Designing an antibody against the toxin ParE1

The target was the toxin ParE1 from Caulobacter: MKPYRLSRRAKADLDDIWTYSEQRWGVEQAADYARELQATIEMIAEHPGMGQPDENLRAGYRRCASGSHVVFYRVGVRVEIIRVLHQSMNARAHLG

The starting antibody Fv, numbered sequentially along each chain, was: VH: EVQLVESGGGLIQPGGSLRLSCAASGLTVSGHAMHWVRQAPGKGLEWVSVLDAGGKTYYADSVKGRFTISRNNSKNTLYLQMNSLRAEDTAIYYCAREIRHHLSSWGQGTLVTVSS VL: DIQMTQSPSSVSASVGDRVTITCRASQGISNHLAWYQQKPGKAPQLLIYAASTLKSGVPPRFSGSGSGTDFTLTITSLQPEDFASYYCQQGFDESSWTFGGGTKVEIK

Computed backbone of the complex, before any changes:
């Protein structure tokens, strides 16, 4: 059992990040970035309090930056990764 | 070690055409986003074009429709086809490799002079 | 296009001086800003990426700061090899990169 859970939207976000990273920068850089994102997610699962509370967006939500993206999550029985959005995106519009 | 070596510069008349080459070693051109950047004598840097790893291209407005970026994967070489050349295209042309949002490796440049 | 306004266009300084170069974007570019150094007759070389991360091998007297629209390159104690031109560059718009106009740092 993994120490965290990815929502369906977060899985899609990670797939999209891979696709666009590979298309722009190539497989090697996409893999490096994917490992960076994965390391952040694993760190969140190990230390759920490390991100910033984001109560204005939705009660119980937290955020943690990774590279050019922000990982949105909540803490329950396990950490649930809700979305991984580019830092330039309007989070309210994409979490709505 | 990454090396990028530009060639194909020279003197050309306005309206003429020229193709620049950038031979790469230490990296595979098709596996990276590759750029052309130019610098007119005594002037600053001007971004010209990018060819991304997936083959999509973008151009500065000043060269759109006249310049074409391409690559030959078997020769590991990036190209810039320059048509309808103008005096303001006179510059040293550099090729460079992008690592996420910045240019990590640069060639030495090749001079293009457009003059009658 | 995102305009990058770099200032000053030139600065005269002595060895040991503190030099500050600024770069302002016409819209927010997050931290997608790089700084390059160019010595006469040479290709540009990367100094700083992601606004504040020094490229490996760059001396610690160089530092970058800022996010959004306002960015700064600082040389805390100018050395003889630092007399060069400096350029900022935004990589936020993947379809249209732009450089600042450059800053020539020259000996006083």
């Amino acid at each position: 059992m993994k120490p965290y859970r990815l929502s369906r939207r977060a899985k899609a976000d990670l797939d999209d990040i891979w696709t666009y990273s590979e298309q722009r920068w190539g497989v090697e850089q996409a893999a490096d970035y994917a490992r960076e994102l994965q390391a952040t997610i694993e760190m969140i699962a190990e230390h759920p309090g490390m991100g910033q509370p984001d109560e204005n967006l939705r009660a119980g939500y937290r955020r943690c930056a990774s590279g050019s993206h922000v990982v949105f999550y909540r803490v329950g029985v396990r950490v649930e990764i809700i979305r991984v959005l580019h830092q330039s995106m309007n989070a309210r519009a994409h979490l709505g | 070690e990454v090396q990028l070596v530009e060639s194909g510069g020279g003197l050309i008349q306005p309206g003429g055409s020229l193709r620049l080459s950038c031979a790469a070693s230490g990296l595979t051109v098709s596996g990276h986003a590759m750029h052309w950047v130019r610098q007119a004598p005594g002037k600053g840097l001007e971004w010209v074009s990018v060819l991304d790893a997936g083959g999509k291209t973008y151009y500065a407005d000043s060269v759109k429709g006249r310049f074409t970026i391409s690559r030959n994967n078997s020769k590991n070489t990036l190209y810039l086809q320059m048509n309808s050349l103008r005096a303001e295209d006179t510059a040293i042309y550099y090729c460079a490799r992008e690592i996420r949002h910045h240019l990590s490796s640069w060639g030495q440049g090749t001079l293009v002079t457009v003059s009658s | 296009d995102i305009q990058m306004t770099q200032s000053p266009s030139s600065v005269s300084a002595s060895v040991g001086d503190r030099v500050t170069i600024t770069c302002r974007a016409s819209q927010g570019i997050s931290n997608h800003l790089a700084w390059y150094q160019q010595k006469p007759g040479k290709a540009p070389q990367l100094l700083i990426y992601a606004a504040s991360t020094l490229k490996s091998g760059v001396p610690p007297r160089f530092s970058g700061s800022g996010s959004g629209t306002d960015f700064t390159l600082t040389i805390t104690s100018l050395q003889p090899e630092d007399f060069a031109s400096y350029y900022c560059q935004q990589g936020f718009d993947e379809s249209s990169w732009t450089f600042g106009g450059g800053t020539k740092v020259e000996i006083k």

Every structure here was predicted, and every binding outcome was computed from those predicted interfaces rather than measured.

Round one changed heavy-chain H to Y at position 32 and D to R at position 52, and the predicted verdict was strongly detrimental. H32, in CDR-H1, had hydrogen-bonded to the target's Q29, while D52, in CDR-H2, had rested against the target's R24. The variant could not be placed reliably, though putting one arginine beside another may have caused repulsion.

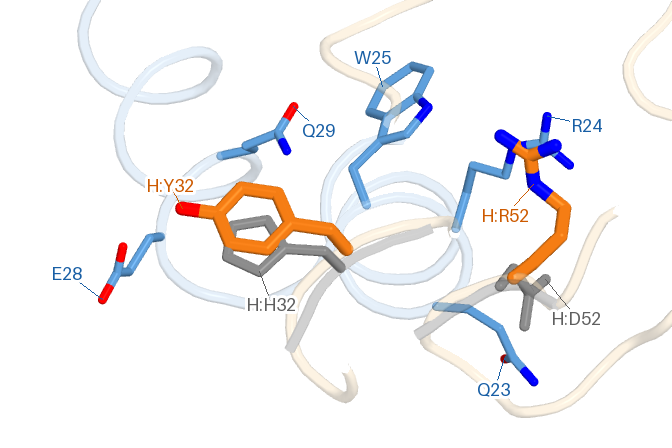
Heavy-chain H32Y and D52R are overlaid on the earlier pose near target R24, W25 and Q29, with old side chains gray, new ones orange and target residues blue. In every panel, a dashed line is a polar contact in that particular model; only those that persist from model to model count as bonds in the text.

With heavy-chain H to M at position 32 and A to W at position 33, the binder was expected to fall far behind the starting design. No trustworthy pose emerged. Methionine is a poor substitute for histidine's hydrogen bond to target Q29, and tryptophan may have been too large where alanine had met target R24.

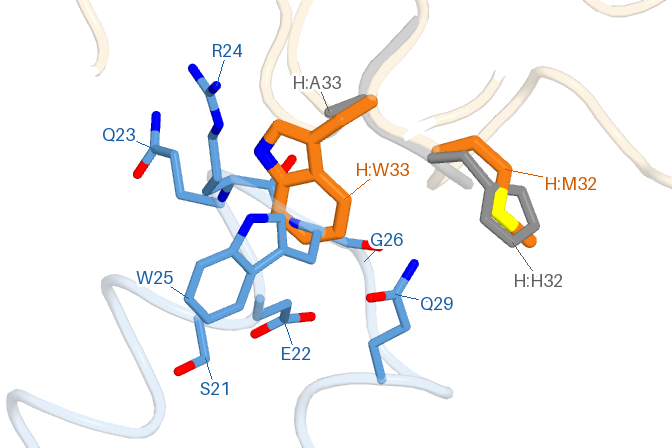
Heavy-chain H32M and A33W are overlaid on the earlier pose near target R24, W25 and Q29.

Introducing heavy-chain G to A at position 31 and A to G at position 53 sharply lowered predicted affinity. G31 had only grazed the target's W25 and G26, but A53 had lain against W25 and made backbone hydrogen bonds with target Q23 and R24. The new pose was uncertain; glycine may have loosened that stretch of CDR-H2.

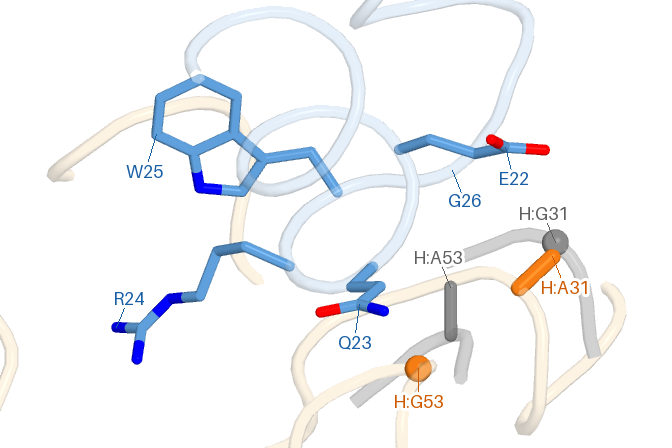
Heavy-chain G31A and A53G are shown with target Q23, R24, W25 and G26.

Round four paired heavy-chain A to P at position 33 with H to Y at position 101, in CDR-H3, and was predicted to be detrimental. The original residues had touched the target's R24 and W25, respectively. Proline constrains the backbone and tyrosine needs more room, but without a dependable pose neither explanation could be checked.

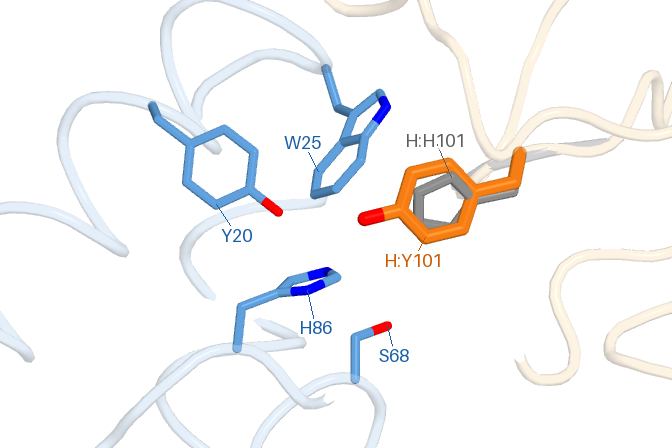
Heavy-chain H101Y is overlaid on the earlier pose near target Y20, W25, S68 and H86.

With heavy-chain H to D at position 35 and Y to R at position 58, predicted binding stayed close to the start. Both sites had only brushed target R24. D35 found no stable partner, and R58 brought a positive charge near R24. Elsewhere, contacts lost with target Q29, W25 and Q87 may have been offset by new light-chain packing on W25 and Q87. Neither change was kept.

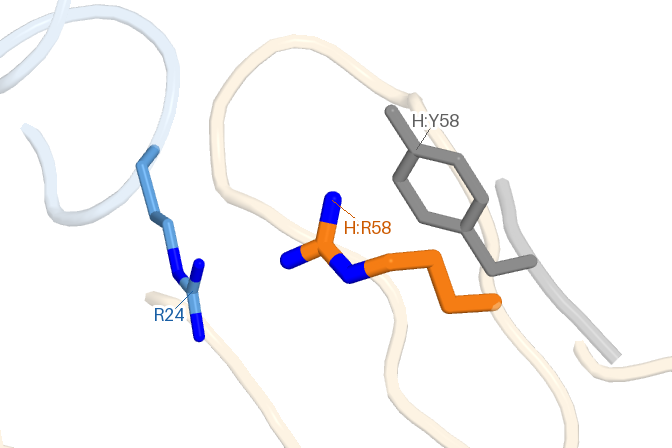
Heavy-chain Y58R is shown beside target R24.

Introducing heavy-chain H to N at position 32 and light-chain S to G at position 30 raised predicted affinity. Asparagine preserved the hydrogen bond to target Q29 with a compact polar group. Glycine, in CDR-L1, gave up serine's hydrogen bond and packing with target Q87, but light-chain N31 now hydrogen-bonded to Q87 and light-chain H32 leaned on it. Perhaps a more flexible loop let those neighbors approach, though the credit could not be divided. Both changes entered the best design so far.

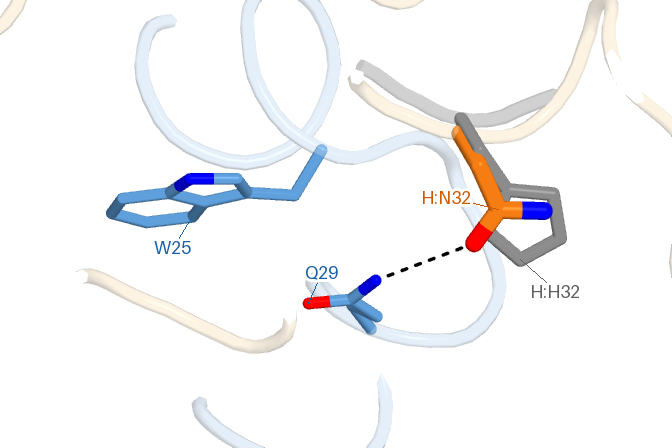
Heavy-chain H32N is shown with target W25 and Q29.

Round seven changed light-chain F to Y at position 92 and W to R at position 97, both in CDR-L3, and the computed verdict was detrimental. Tyrosine kept phenylalanine's packing on target S88 and added a hydrogen bond. However, arginine placed a like charge near target R24, which tryptophan had scarcely touched, and heavy-chain V50 lost contact with R24. Repulsion may have outweighed the new bond.

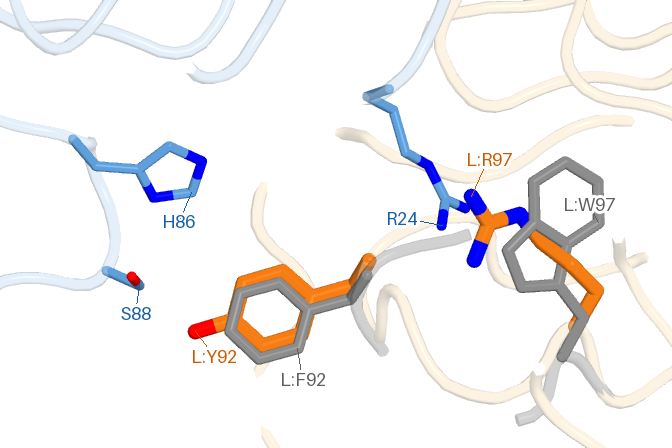
Light-chain F92Y and W97R are shown with target R24, H86 and S88.

With heavy-chain R to L at position 97 and light-chain W to Q at position 97, the binder was expected to trail the best design so far by a wide margin. The originals had made only glancing contact with target Q29 and R24, and the variant had no reliable pose. Those contacts did not explain the loss; these residues may have supported the antibody's own loops.

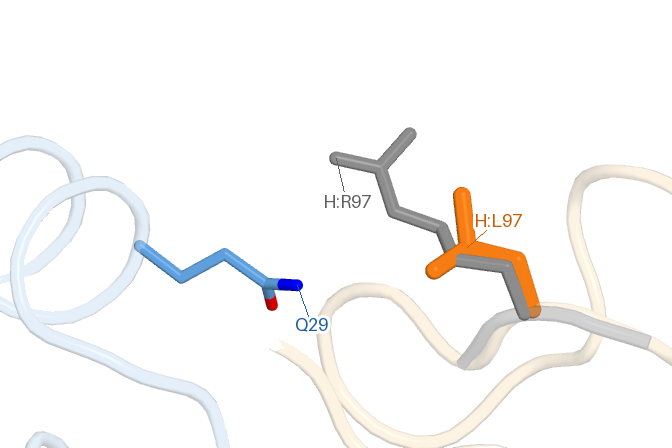
Heavy-chain R97L is overlaid on the earlier pose beside target Q29.

Introducing heavy-chain A to G at position 53 and light-chain E to D at position 94 lowered predicted affinity. Glycine kept the backbone bond to target R24 but lost alanine's packing on target W25, and heavy-chain V50 slipped off R24. Aspartate retained glutamate's hydrogen bonds to target Y20 and R24 and added packing on R24. That made the missing methyl group the likelier cause.

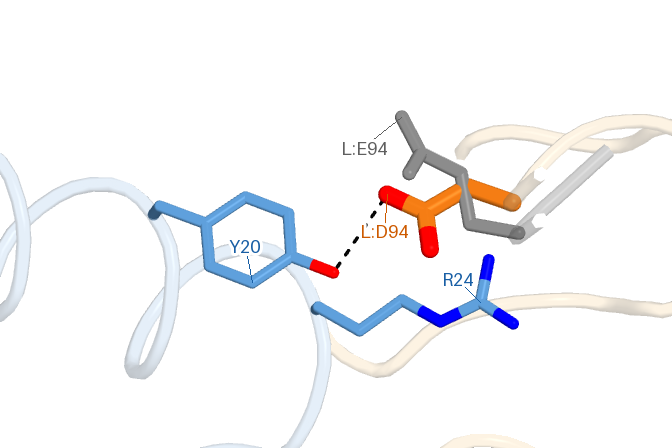
Light-chain E94D is shown with target Y20 and R24.

Round ten changed heavy-chain R to I at position 100 and H to V at position 101, and was predicted to be severely detrimental. R100 had lain against the target's W25 and Y33, hydrogen-bonded to Q29 and formed a salt bridge with E36, while H101 also touched W25. The model could not settle on a pose. Short, branched hydrocarbons offered neither arginine's reach nor its charge.

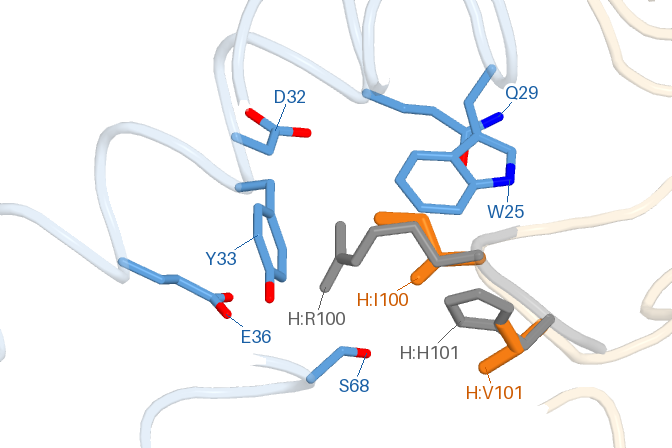
Heavy-chain R100I and H101V are shown with target W25, Q29, Y33, E36 and S68.

With heavy-chain G to N at position 54 and light-chain F to Q at position 92, predicted binding tracked the best design so far closely. Asparagine kept the backbone pairing with target Q23 and packed against it, and heavy-chain D52 gained a salt bridge to target R24. Glutamine largely surrendered phenylalanine's contact with target S88. Gains and losses may have canceled, and the pair was left behind.

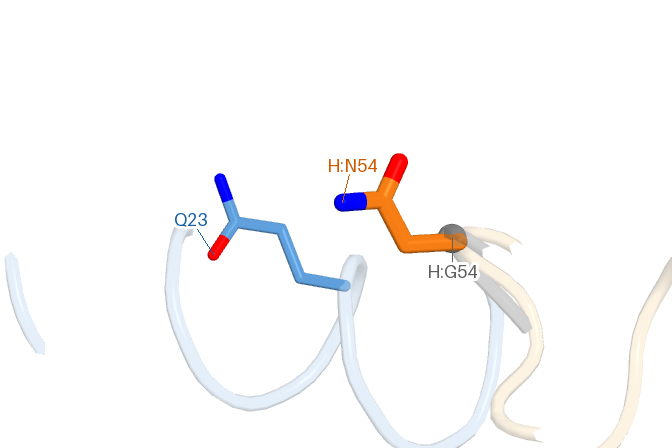
Heavy-chain G54N is shown beside target Q23.

Introducing heavy-chain H to A at position 101 and light-chain E to Y at position 94 reduced predicted affinity. Alanine hardly reached target W25, where histidine's ring had rested. Tyrosine still packed on target Y20 and kept the backbone bond to target R24, but lost glutamate's hydrogen bond to Y20. Either loss could have mattered.

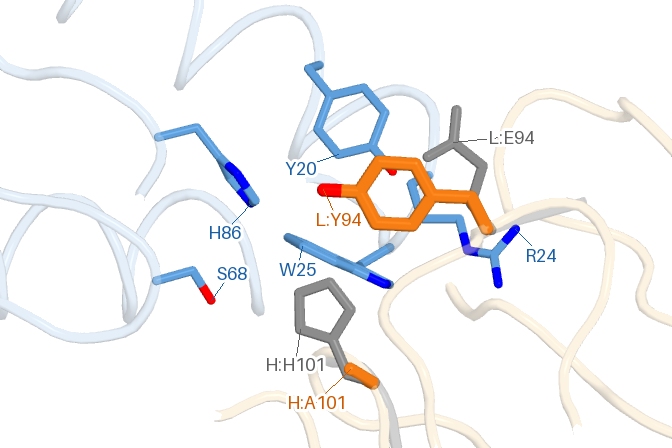
Heavy-chain H101A and light-chain E94Y are shown with target Y20, R24, W25 and S68.

Round thirteen combined heavy-chain I to T at position 99 with light-chain E to D at position 94, and the predicted verdict was beneficial. Threonine largely gave up isoleucine's packing on target Q29, while neighboring heavy-chain R100 gained a hydrogen bond to Q29's backbone. Aspartate kept the bonds to target Y20 and R24, and its packing shifted from Y20 to R24, where a negative charge suits. This strengthened the suspicion against G53 in round nine, although neither change was tested alone. Both joined the best design so far.

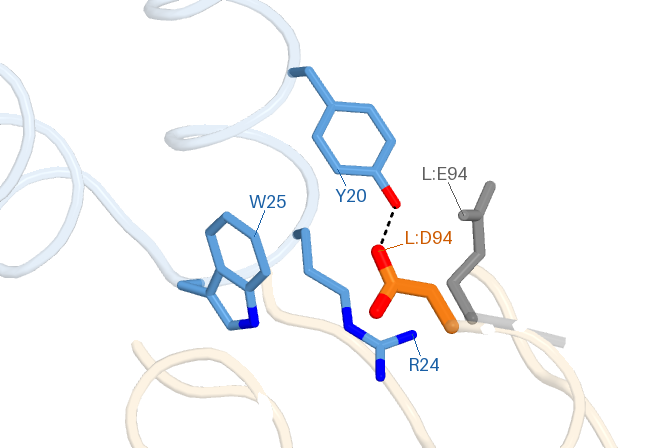
Light-chain E94D is shown with target Y20, R24 and W25.

With heavy-chain R to K at position 100 and light-chain F to G at position 92, the binder was expected to underperform the best design so far. Lysine preserved the salt bridge to target E36 and the contact with W25, but lost Y33 and the bonds to Q29. Glycine abandoned target S88. Charge alone seemed a poor replacement for arginine's flat, hydrogen-bonding tip, though the missing phenyl ring may also have contributed.

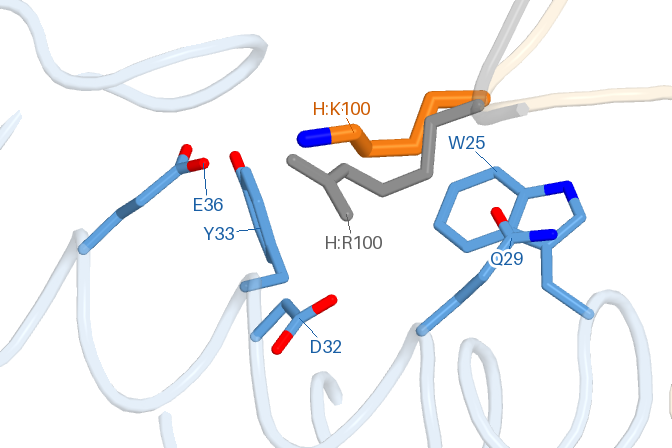
Heavy-chain R100K is shown with target W25, Q29, Y33 and E36.

Introducing heavy-chain V to D at position 50 and H to D at position 101 greatly lowered predicted affinity. D50 traded valine's packing on target R24 for a salt bridge. D101 scarcely reached target W25 and S68, where histidine had by now both packed and hydrogen-bonded, and bonds from heavy-chain R100 and light-chain D94 also disappeared. The cost of burying new charges may have added to those losses.

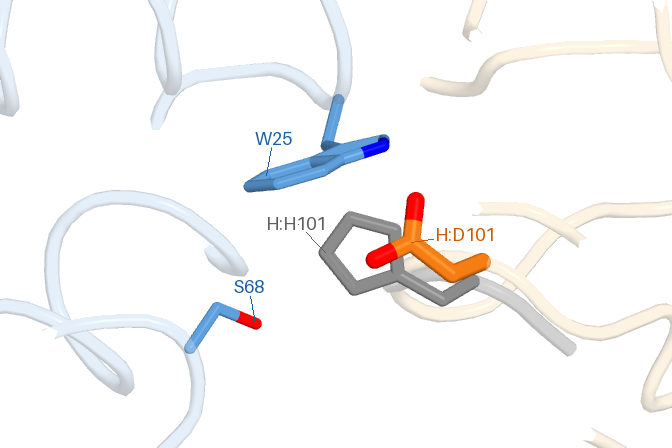
Heavy-chain H101D is shown with target W25 and S68.

Round sixteen changed heavy-chain H to Y at position 35 and G to D at position 54, and the computed verdict was strongly detrimental. Tyrosine turned a faint contact with target R24 into a hydrogen bond, and aspartate packed on target Q23 while keeping the backbone pairing. Yet heavy-chain V50 left R24, heavy-chain R100 lost its bond to Q29's backbone, and light-chain H32 swapped packing on target Q87 for a hydrogen bond. Crowding by tyrosine was possible, but the contacts did not fully explain so large a drop.

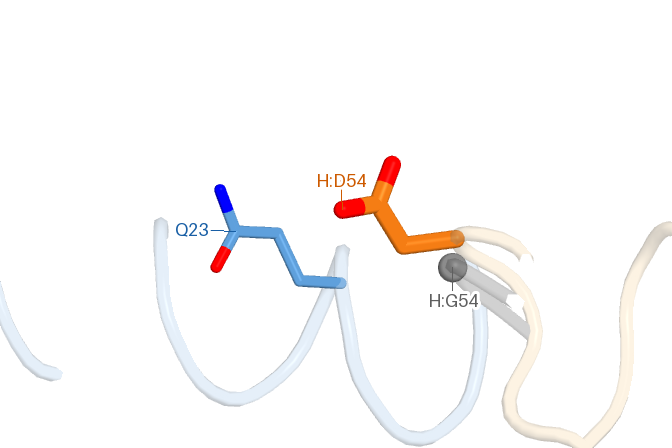
Heavy-chain G54D is shown beside target Q23.

The overall best design came from round thirteen and carried heavy-chain N32 and T99 with light-chain G30 and D94. It was predicted to bind far better than the start, with moderate confidence in the modelled interface.

Its sequence was: VH: EVQLVESGGGLIQPGGSLRLSCAASGLTVSGNAMHWVRQAPGKGLEWVSVLDAGGKTYYADSVKGRFTISRNNSKNTLYLQMNSLRAEDTAIYYCARETRHHLSSWGQGTLVTVSS VL: DIQMTQSPSSVSASVGDRVTITCRASQGIGNHLAWYQQKPGKAPQLLIYAASTLKSGVPPRFSGSGSGTDFTLTITSLQPEDFASYYCQQGFDDSSWTFGGGTKVEIK

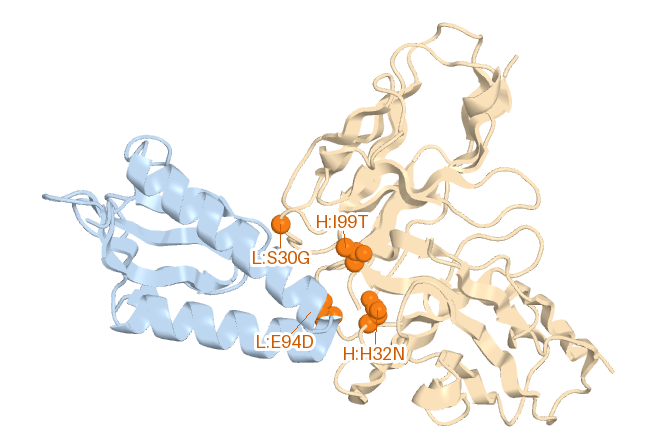
The whole final complex is shown with the target pale blue, the binder pale orange and the side chains that differ from the start as orange spheres.

The predictions favored a binder built around the target's helical R24, W25 and Q29. Target R24 was held by a salt bridge from heavy-chain E98 and by packing from heavy-chain V50 and D52 and light-chain D94, whose short acidic side chain also bonded to target Y20. Heavy-chain A53 and G54 paired with the target's backbone, and A53's methyl group joined heavy-chain E98, R100 and H101 around target W25. Arginine at heavy-chain 100 also reached target Q29, Y33 and E36, while small polar residues suited heavy-chain 32 and 99. At the target's S68, Q87 and S88 loops, the favored arrangement was light-chain G30 beside polar N31 and H32, with F92 against S88.

Since changes always came in pairs, the cautions remained inferences. The predictions argued against bulk at heavy-chain 32, 33 and 35, glycine at heavy-chain 53, and replacing heavy-chain R100 or H101. Extra positive charge near target R24 never came with a gain, and a new hydrogen bond or salt bridge was not enough when established contacts were lost around it.